The starting design is a 79-residue helical minibinder that has no well-defined way of sitting on its target, the bacterial endoribonuclease YbeY. All structures and mutation effects here come from computed predictions of the interface, not from measurements.

Target sequence: MISVLIKRPFSKLVSRSVIKDTANRSIEFLIGADKFDLTIVIGSDKLLQALNIQYLGIDKPTDVLSFASKEIDPDTGIVNLGDIIISYQTAEKQALEAGHLTINEIRLLLIHGVLHLLGYDHFSTAEKEIMWKKQKALLDFQNIQINRIAGDCEFHD

Starting binder: SKLYKEAEDFLDELQSIDKSTVTKEQAKEWVDRFVDLYKKAQEAESAKLGSKAVLFNIKKILRNILKQLIKILDALDDN

Each variant is built on, and compared with, the best design so far, which I'll call the parent sequence.

The first mutation evaluated is leucine 73 to histidine, in helix 3. This binder is predicted to bind about as strongly as the parent sequence. The histidine rests against the target's Leu47, but there is no reliable earlier pose to compare that with, and leucine stays.

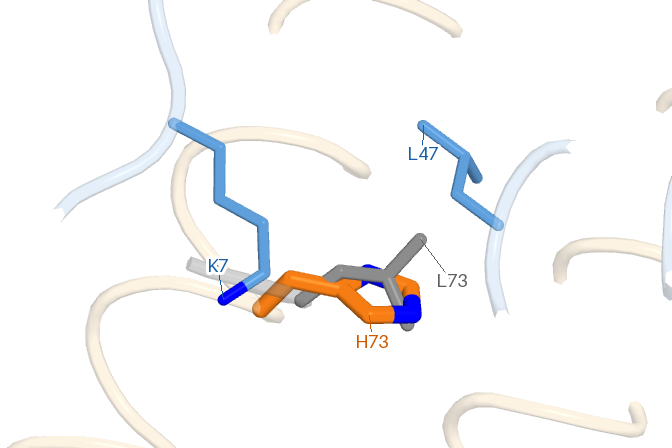
Leucine 73 to histidine near target Lys7 and Leu47, with the old binder overlaid on the new pose, the old side chain gray, the new one orange and target residues blue. Only one of the repeated predictions is pictured each time, with dashes for its possible hydrogen bonds; a bond that most other predictions lack is treated as absent in the text.

If the binder takes on isoleucine 61 to threonine and aspartate 74 to tryptophan, both in helix 3, its predicted engagement is greatly enhanced. Binder Trp74 lies against the target's Leu5, Ile6, Lys7, Val41 and Leu47, while the threonine makes no lasting contact. A large ring on this mostly hydrophobic patch plausibly anchors the helix, although the two mutations aren't separated here. Both enter the parent sequence.

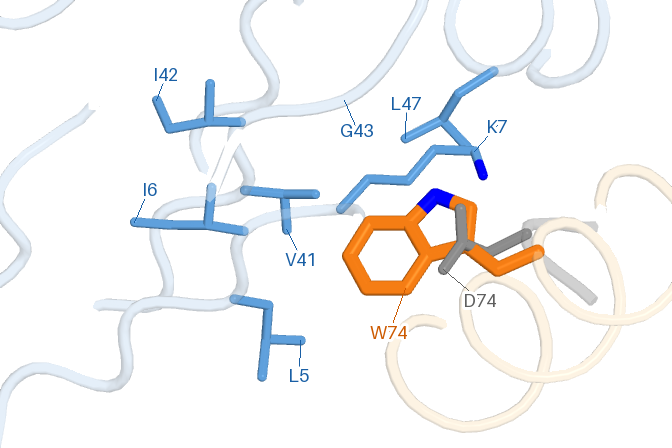
Aspartate 74 to tryptophan, with target Leu5, Ile6, Lys7, Val41 and Leu47.

Here's the takeaway for lysine 60 to glutamine plus leucine 73 to serine: predicted binding deteriorates. The glutamine hydrogen-bonds to target Asn80, which the lysine only grazed. The serine, however, gives up leucine's packing on target Ala50 and just brushes Leu47. Lost nonpolar contact may outweigh the new bond, and neither mutation is kept.

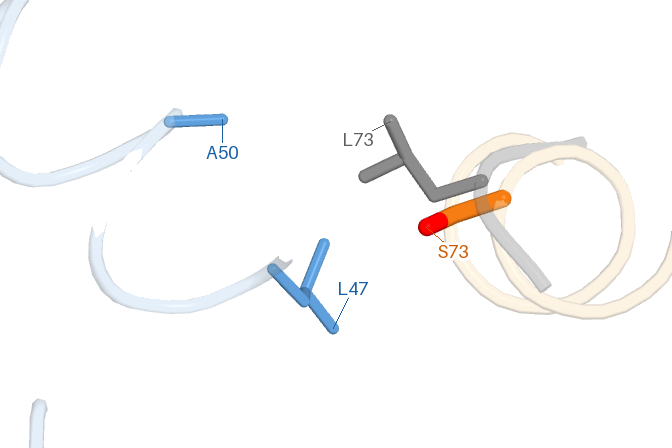
Leucine 73 to serine beside target Leu47 and Ala50.

A change is made in helix 3: phenylalanine 56 to tyrosine. The modelled outcome is essentially no change. The ring still covers target Glu71, Ile72 and Asp73, adding contact with Pro74 and a hydrogen bond to Asp73. That bond may simply replace one to water. Phenylalanine stays.

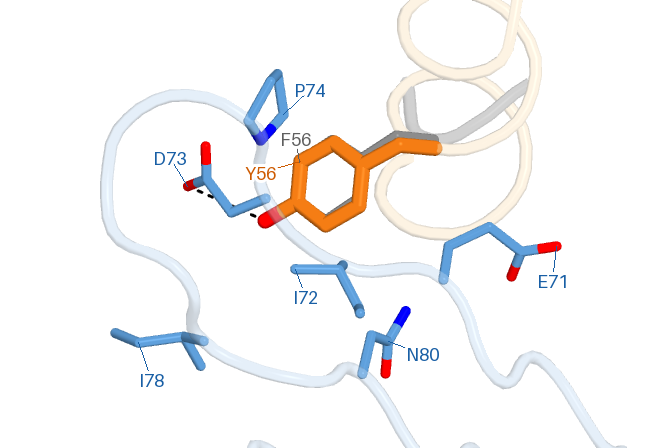
Phenylalanine 56 to tyrosine alongside target Glu71 through Pro74.

Flagging leucine 66 to asparagine, in helix 3: probably looser than the parent sequence, by the prediction. Leucine sits against target Phe67 and Asp83, whereas asparagine hydrogen-bonds to Tyr55. The pose shifts, and binder Phe34 also comes off target Phe67. A small polar amide seems a poor fit beside that aromatic ring, and it is dropped.

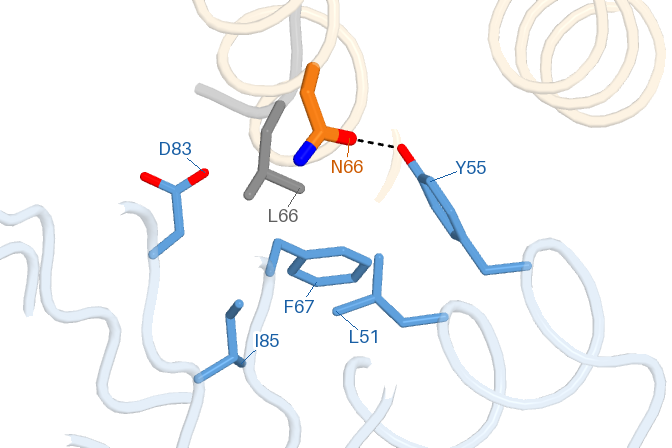
Leucine 66 to asparagine among target Tyr55, Phe67 and Asp83.

Next evaluated are glutamine 42 to asparagine, in helix 2, and leucine 66 to tryptophan. This binder is predicted to bind far more weakly. Position 42 loses a faint touch on target Ala68. The tryptophan reaches target Leu51, Asp83 and Ile85 but leaves Phe67, and binder Lys59 and Arg63 lose their holds on target Ser69 and Asp37, respectively. Its bulk may unsettle the helix, though either mutation could contribute. Both are discarded.

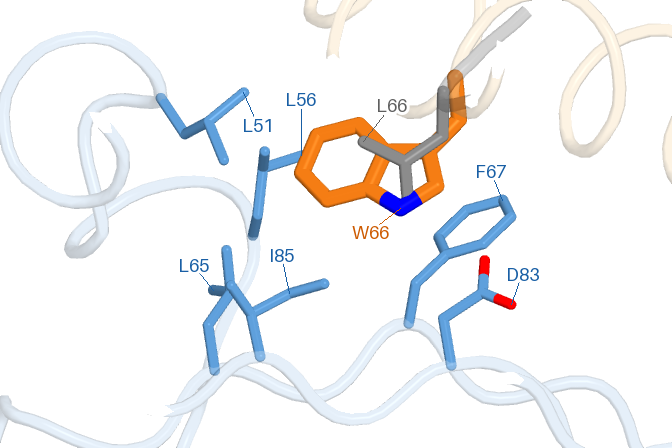
Leucine 66 to tryptophan, with target Leu51, Phe67, Asp83 and Ile85.

With aspartate 77 to glutamate, near the end of helix 3, engagement is expected to be enhanced. Aspartate contacts only target Lys7, while glutamate also reaches Lys46 and hydrogen-bonds to Ser44. The extra methylene probably places the negative charge better among these lysines. The mutation is carried forward.

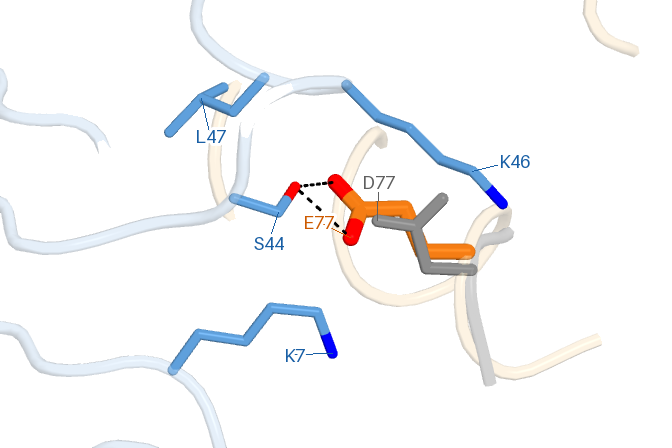
Aspartate 77 to glutamate near target Lys7, Ser44 and Lys46.

The takeaway for valine 35 to leucine, in helix 2, is that computed binding improves. Valine touches target Gln54 and Tyr55; leucine lies against Tyr55 and Phe67, and binder Leu66 picks up target Leu51. The longer hydrophobic side chain appears to bridge the two aromatic rings. It joins the parent sequence.

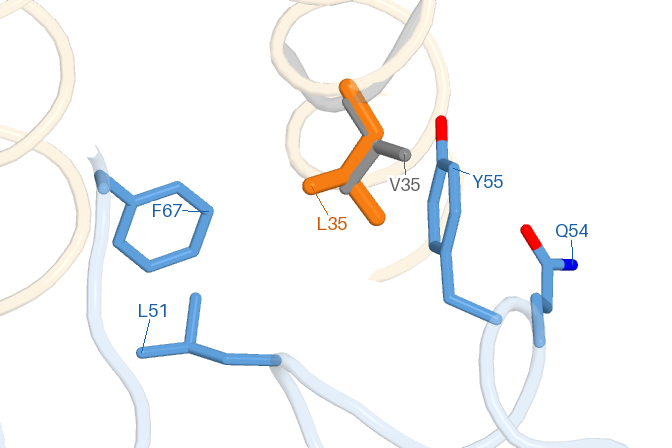
Valine 35 to leucine, with target Gln54, Tyr55 and Phe67.

Two changes are made: glutamate 45 to aspartate, in helix 2, and tryptophan 74 to phenylalanine. The predicted outcome is about the same. The aspartate sits clear of the like charge on target Glu71. Phenylalanine loses target Leu47 but keeps Leu5, Ile6, Lys7 and Val41, so a smaller aromatic may do most of the job. The parent sequence stands.

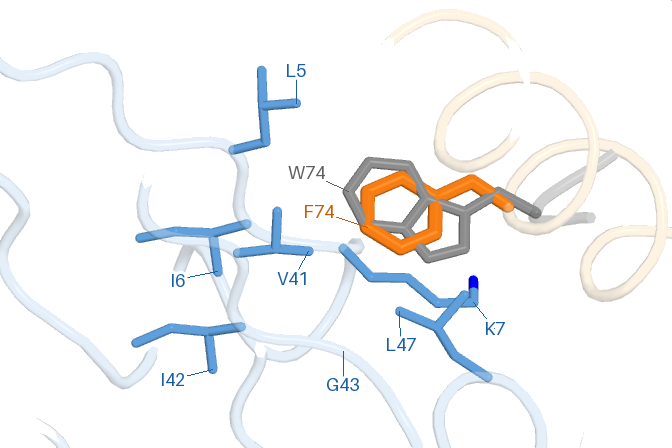
Tryptophan 74 to phenylalanine, with target Leu5, Ile6, Lys7, Val41 and Leu47.

Flagging leucine 55 to serine with arginine 63 to lysine, both in helix 3: probably indistinguishable from the parent sequence as modelled. Serine turns a glancing contact with target Glu71 into a hydrogen bond. Lysine loses arginine's bond to target Asn80 but preserves the Thr39 hydrogen bond and Asp83 salt bridge, suggesting that either long cation can serve. Neither mutation is adopted.

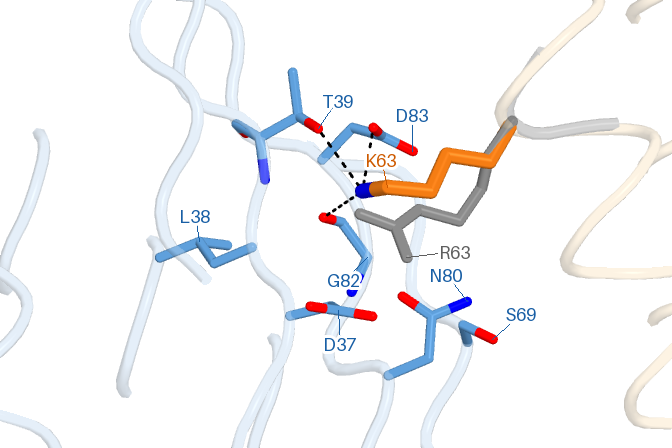
Arginine 63 to lysine among target Thr39, Asn80, Gly82 and Asp83.

Evaluating phenylalanine 34 to histidine, in helix 2, gives a binder predicted to bind more weakly. The more polar ring leaves target Phe67 and hydrogen-bonds to Tyr55. Binder Leu35 and Tyr38 lose Phe67 too, so the phenylalanine, which is retained, seems to hold a hydrophobic cluster together.

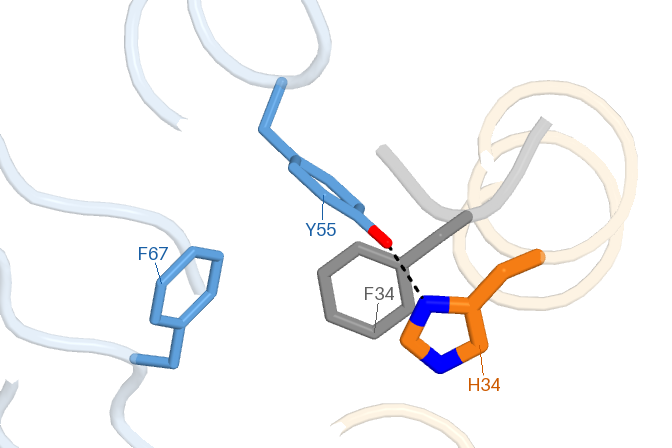
Phenylalanine 34 to histidine beside target Tyr55 and Phe67.

If the binder takes on glutamine 42 to lysine, its modelled engagement is preserved. Glutamine only skims target Ala68, while lysine forms a salt bridge and a backbone hydrogen bond with Asp157. That is the target's last residue, and a mobile chain end may offer little to grip. Glutamine stays.

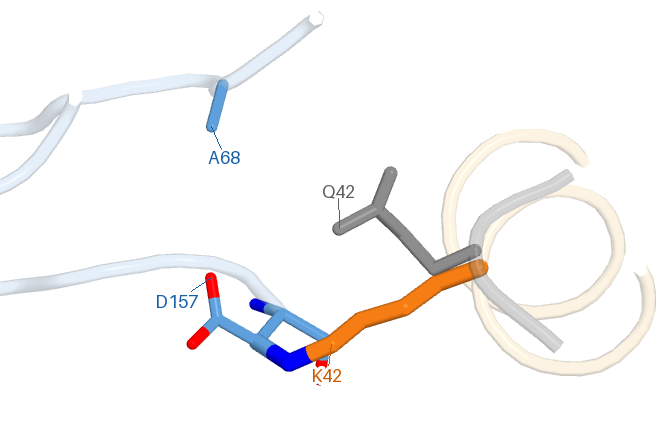
Glutamine 42 to lysine, with target Ala68 and Asp157.

For tyrosine 38 to aspartate, in helix 2, plus glutamate 77 to glutamine, the takeaway is that predicted binding deteriorates sharply. Tyrosine leans on target Phe67 and hydrogen-bonds to the Ala68 backbone; aspartate hardly reaches Phe67. The neutral glutamine keeps target Lys46 but loses Lys7 and Ser44. With both sites disturbed, the blame can't be divided, and the pair is dropped.

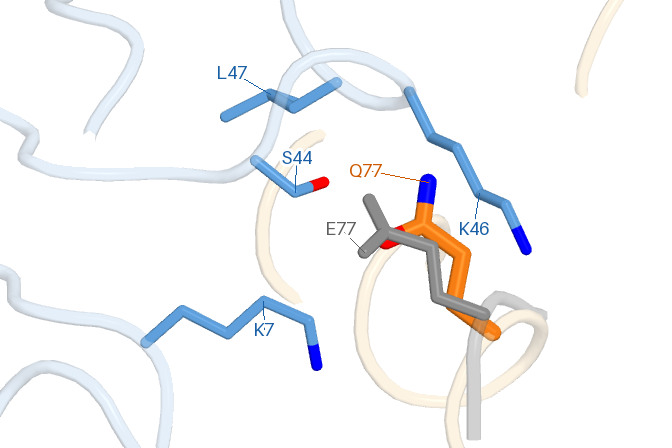
Glutamate 77 to glutamine near target Lys7, Ser44 and Lys46.

A single change is made: glutamate 45 to aspartate, now alone. The computed outcome is no real change. Here both acids lie near target Glu71, so shortening the side chain doesn't reliably separate the like charges. The parent sequence keeps glutamate.

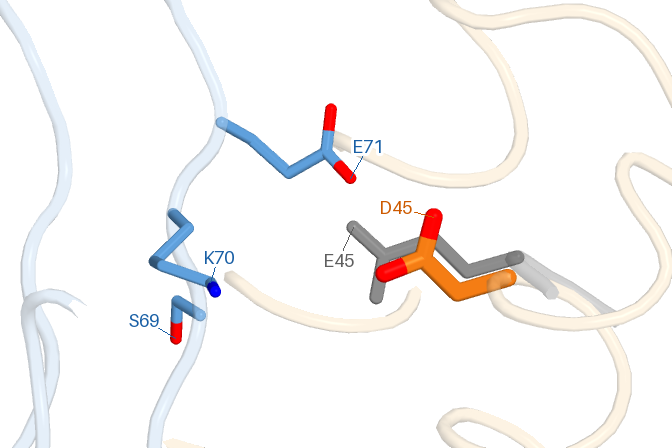
Glutamate 45 to aspartate near target Ser69, Lys70 and Glu71.

Flagging leucine 55 to lysine with tryptophan 74 to alanine: predicted to be far looser. Position 55 just grazes target Glu71 either way. Alanine gives up the whole patch that tryptophan covered, apart from a trace of contact with target Lys7. Since the phenylalanine variant held up, losing the ring is the likelier cause. Neither mutation is kept.

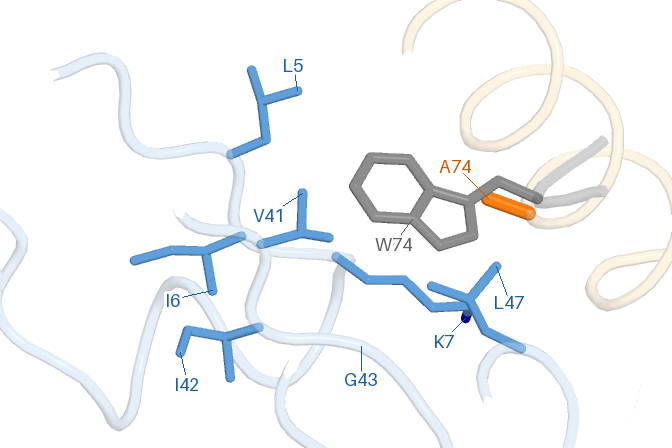
Tryptophan 74 to alanine, with target Leu5, Ile6, Lys7, Val41 and Leu47.

Phenylalanine 56 to isoleucine is evaluated, and this binder is expected to bind about as strongly as the parent sequence. Contact with target Glu71 through Pro74 shrinks to Glu71 alone, while binder Lys60 gains a salt bridge to target Asp73. Either that compensates or the ring contributes little. The mutation is not carried forward.

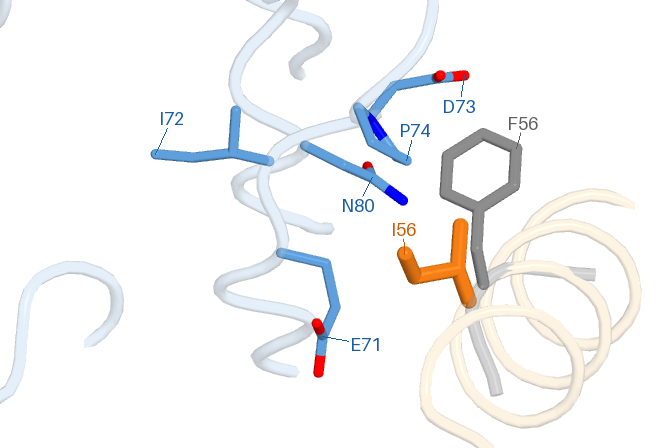
Phenylalanine 56 to isoleucine alongside target Glu71 through Pro74.

With phenylalanine 56 to asparagine, predicted engagement is preserved. Asparagine keeps target Glu71 and Ile72 and bonds to the Ile72 backbone, but loses Asp73 and Pro74. Aromatic, branched and polar residues all fare alike here, which suggests a permissive position. The parent sequence is unchanged.

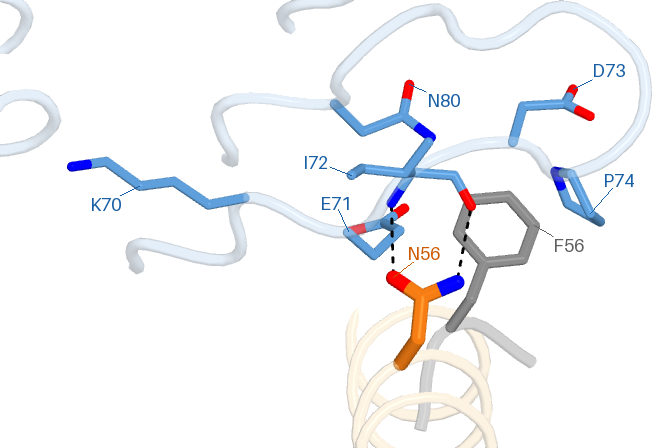
Phenylalanine 56 to asparagine alongside target Lys70 through Pro74.

A change is made to the binder: phenylalanine 34 to proline. The predicted outcome is a steep decline. Proline scarcely meets target Tyr55, and binder positions 34, 35 and 38 all lose target Phe67, as with histidine. Proline also lacks the backbone NH that a helix uses for hydrogen bonding, which may explain the larger drop. It is discarded.

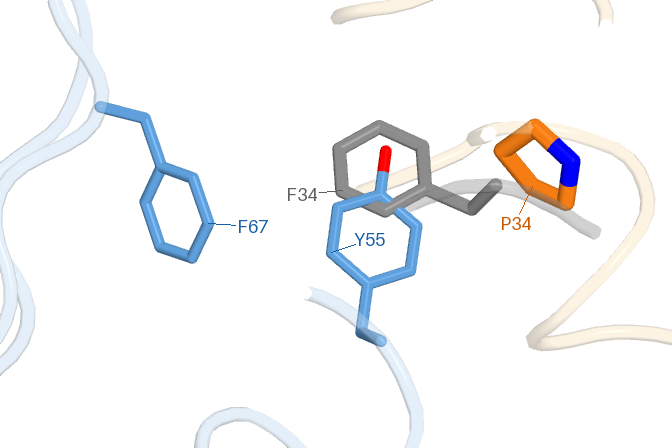
Phenylalanine 34 to proline beside target Tyr55 and Phe67.

Flagging valine 31 to tryptophan, in helix 2, with lysine 59 to asparagine, in helix 3: much looser in the prediction. Tryptophan touches target Leu51 just as valine does. Asparagine still contacts target Ser69 but loses lysine's backbone bond there and its salt bridge to Glu71. Binder Leu66, Leu73 and Trp74 each shed some packing too. Added bulk, lost charge or both could be responsible, and neither mutation is kept.

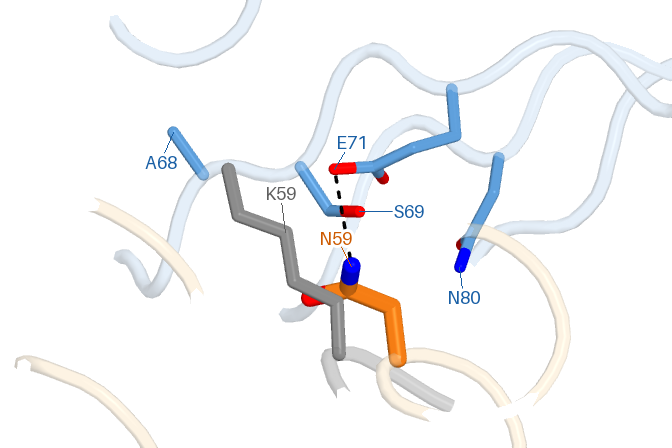
Lysine 59 to asparagine near target Ala68, Ser69 and Glu71.

The best design overall therefore carries isoleucine 61 to threonine, aspartate 74 to tryptophan, aspartate 77 to glutamate and valine 35 to leucine. It has a confidently modelled interface and is predicted to bind far better than the start.

Final binder: SKLYKEAEDFLDELQSIDKSTVTKEQAKEWVDRFLDLYKKAQEAESAKLGSKAVLFNIKKTLRNILKQLIKILWALEDN

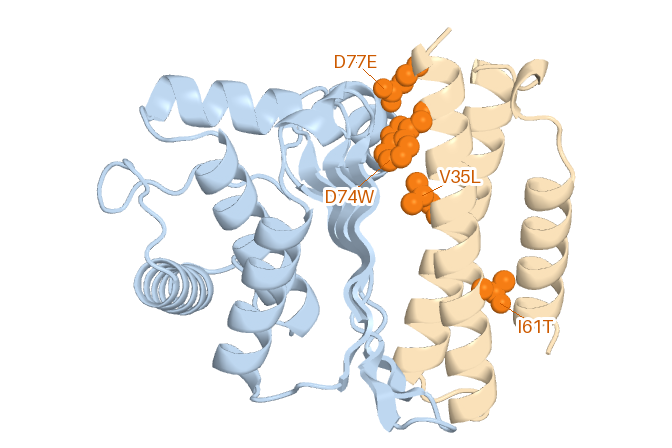
The final complex, with the target pale blue, the binder pale orange and side chains that differ from the start as orange spheres.

For this target, the predictions favor two hydrophobic footholds. One is an aromatic residue at binder position 74, tryptophan or probably phenylalanine, on the target patch around Leu5 and Val41, with binder Ile70 and Leu73 covering nearby target Leu47. The other is the binder's Phe34, Leu35, Tyr38 and Leu66 gathered around target Phe67.

Around those, the favored design has long charged side chains: glutamate at 77 toward target Lys7, Ser44 and Lys46, lysine at 59 toward Glu71, and arginine or lysine at 63 toward Asp83. Of these, only the glutamate's benefit is isolated by a single mutation. Binder position 56 tolerates varied chemistry, and new polar bonds from 42, 55 or 56 bring no evident gain.

The predictions argue against histidine or proline at 34 and asparagine at 66. Less certainly, because these came in pairs, they also disfavor tryptophan at 31 or 66, aspartate at 38, small residues at 73 or 74, and removing the charge at 59 or 77. Above all, they disfavor trading the packing around target Phe67 for a new hydrogen bond.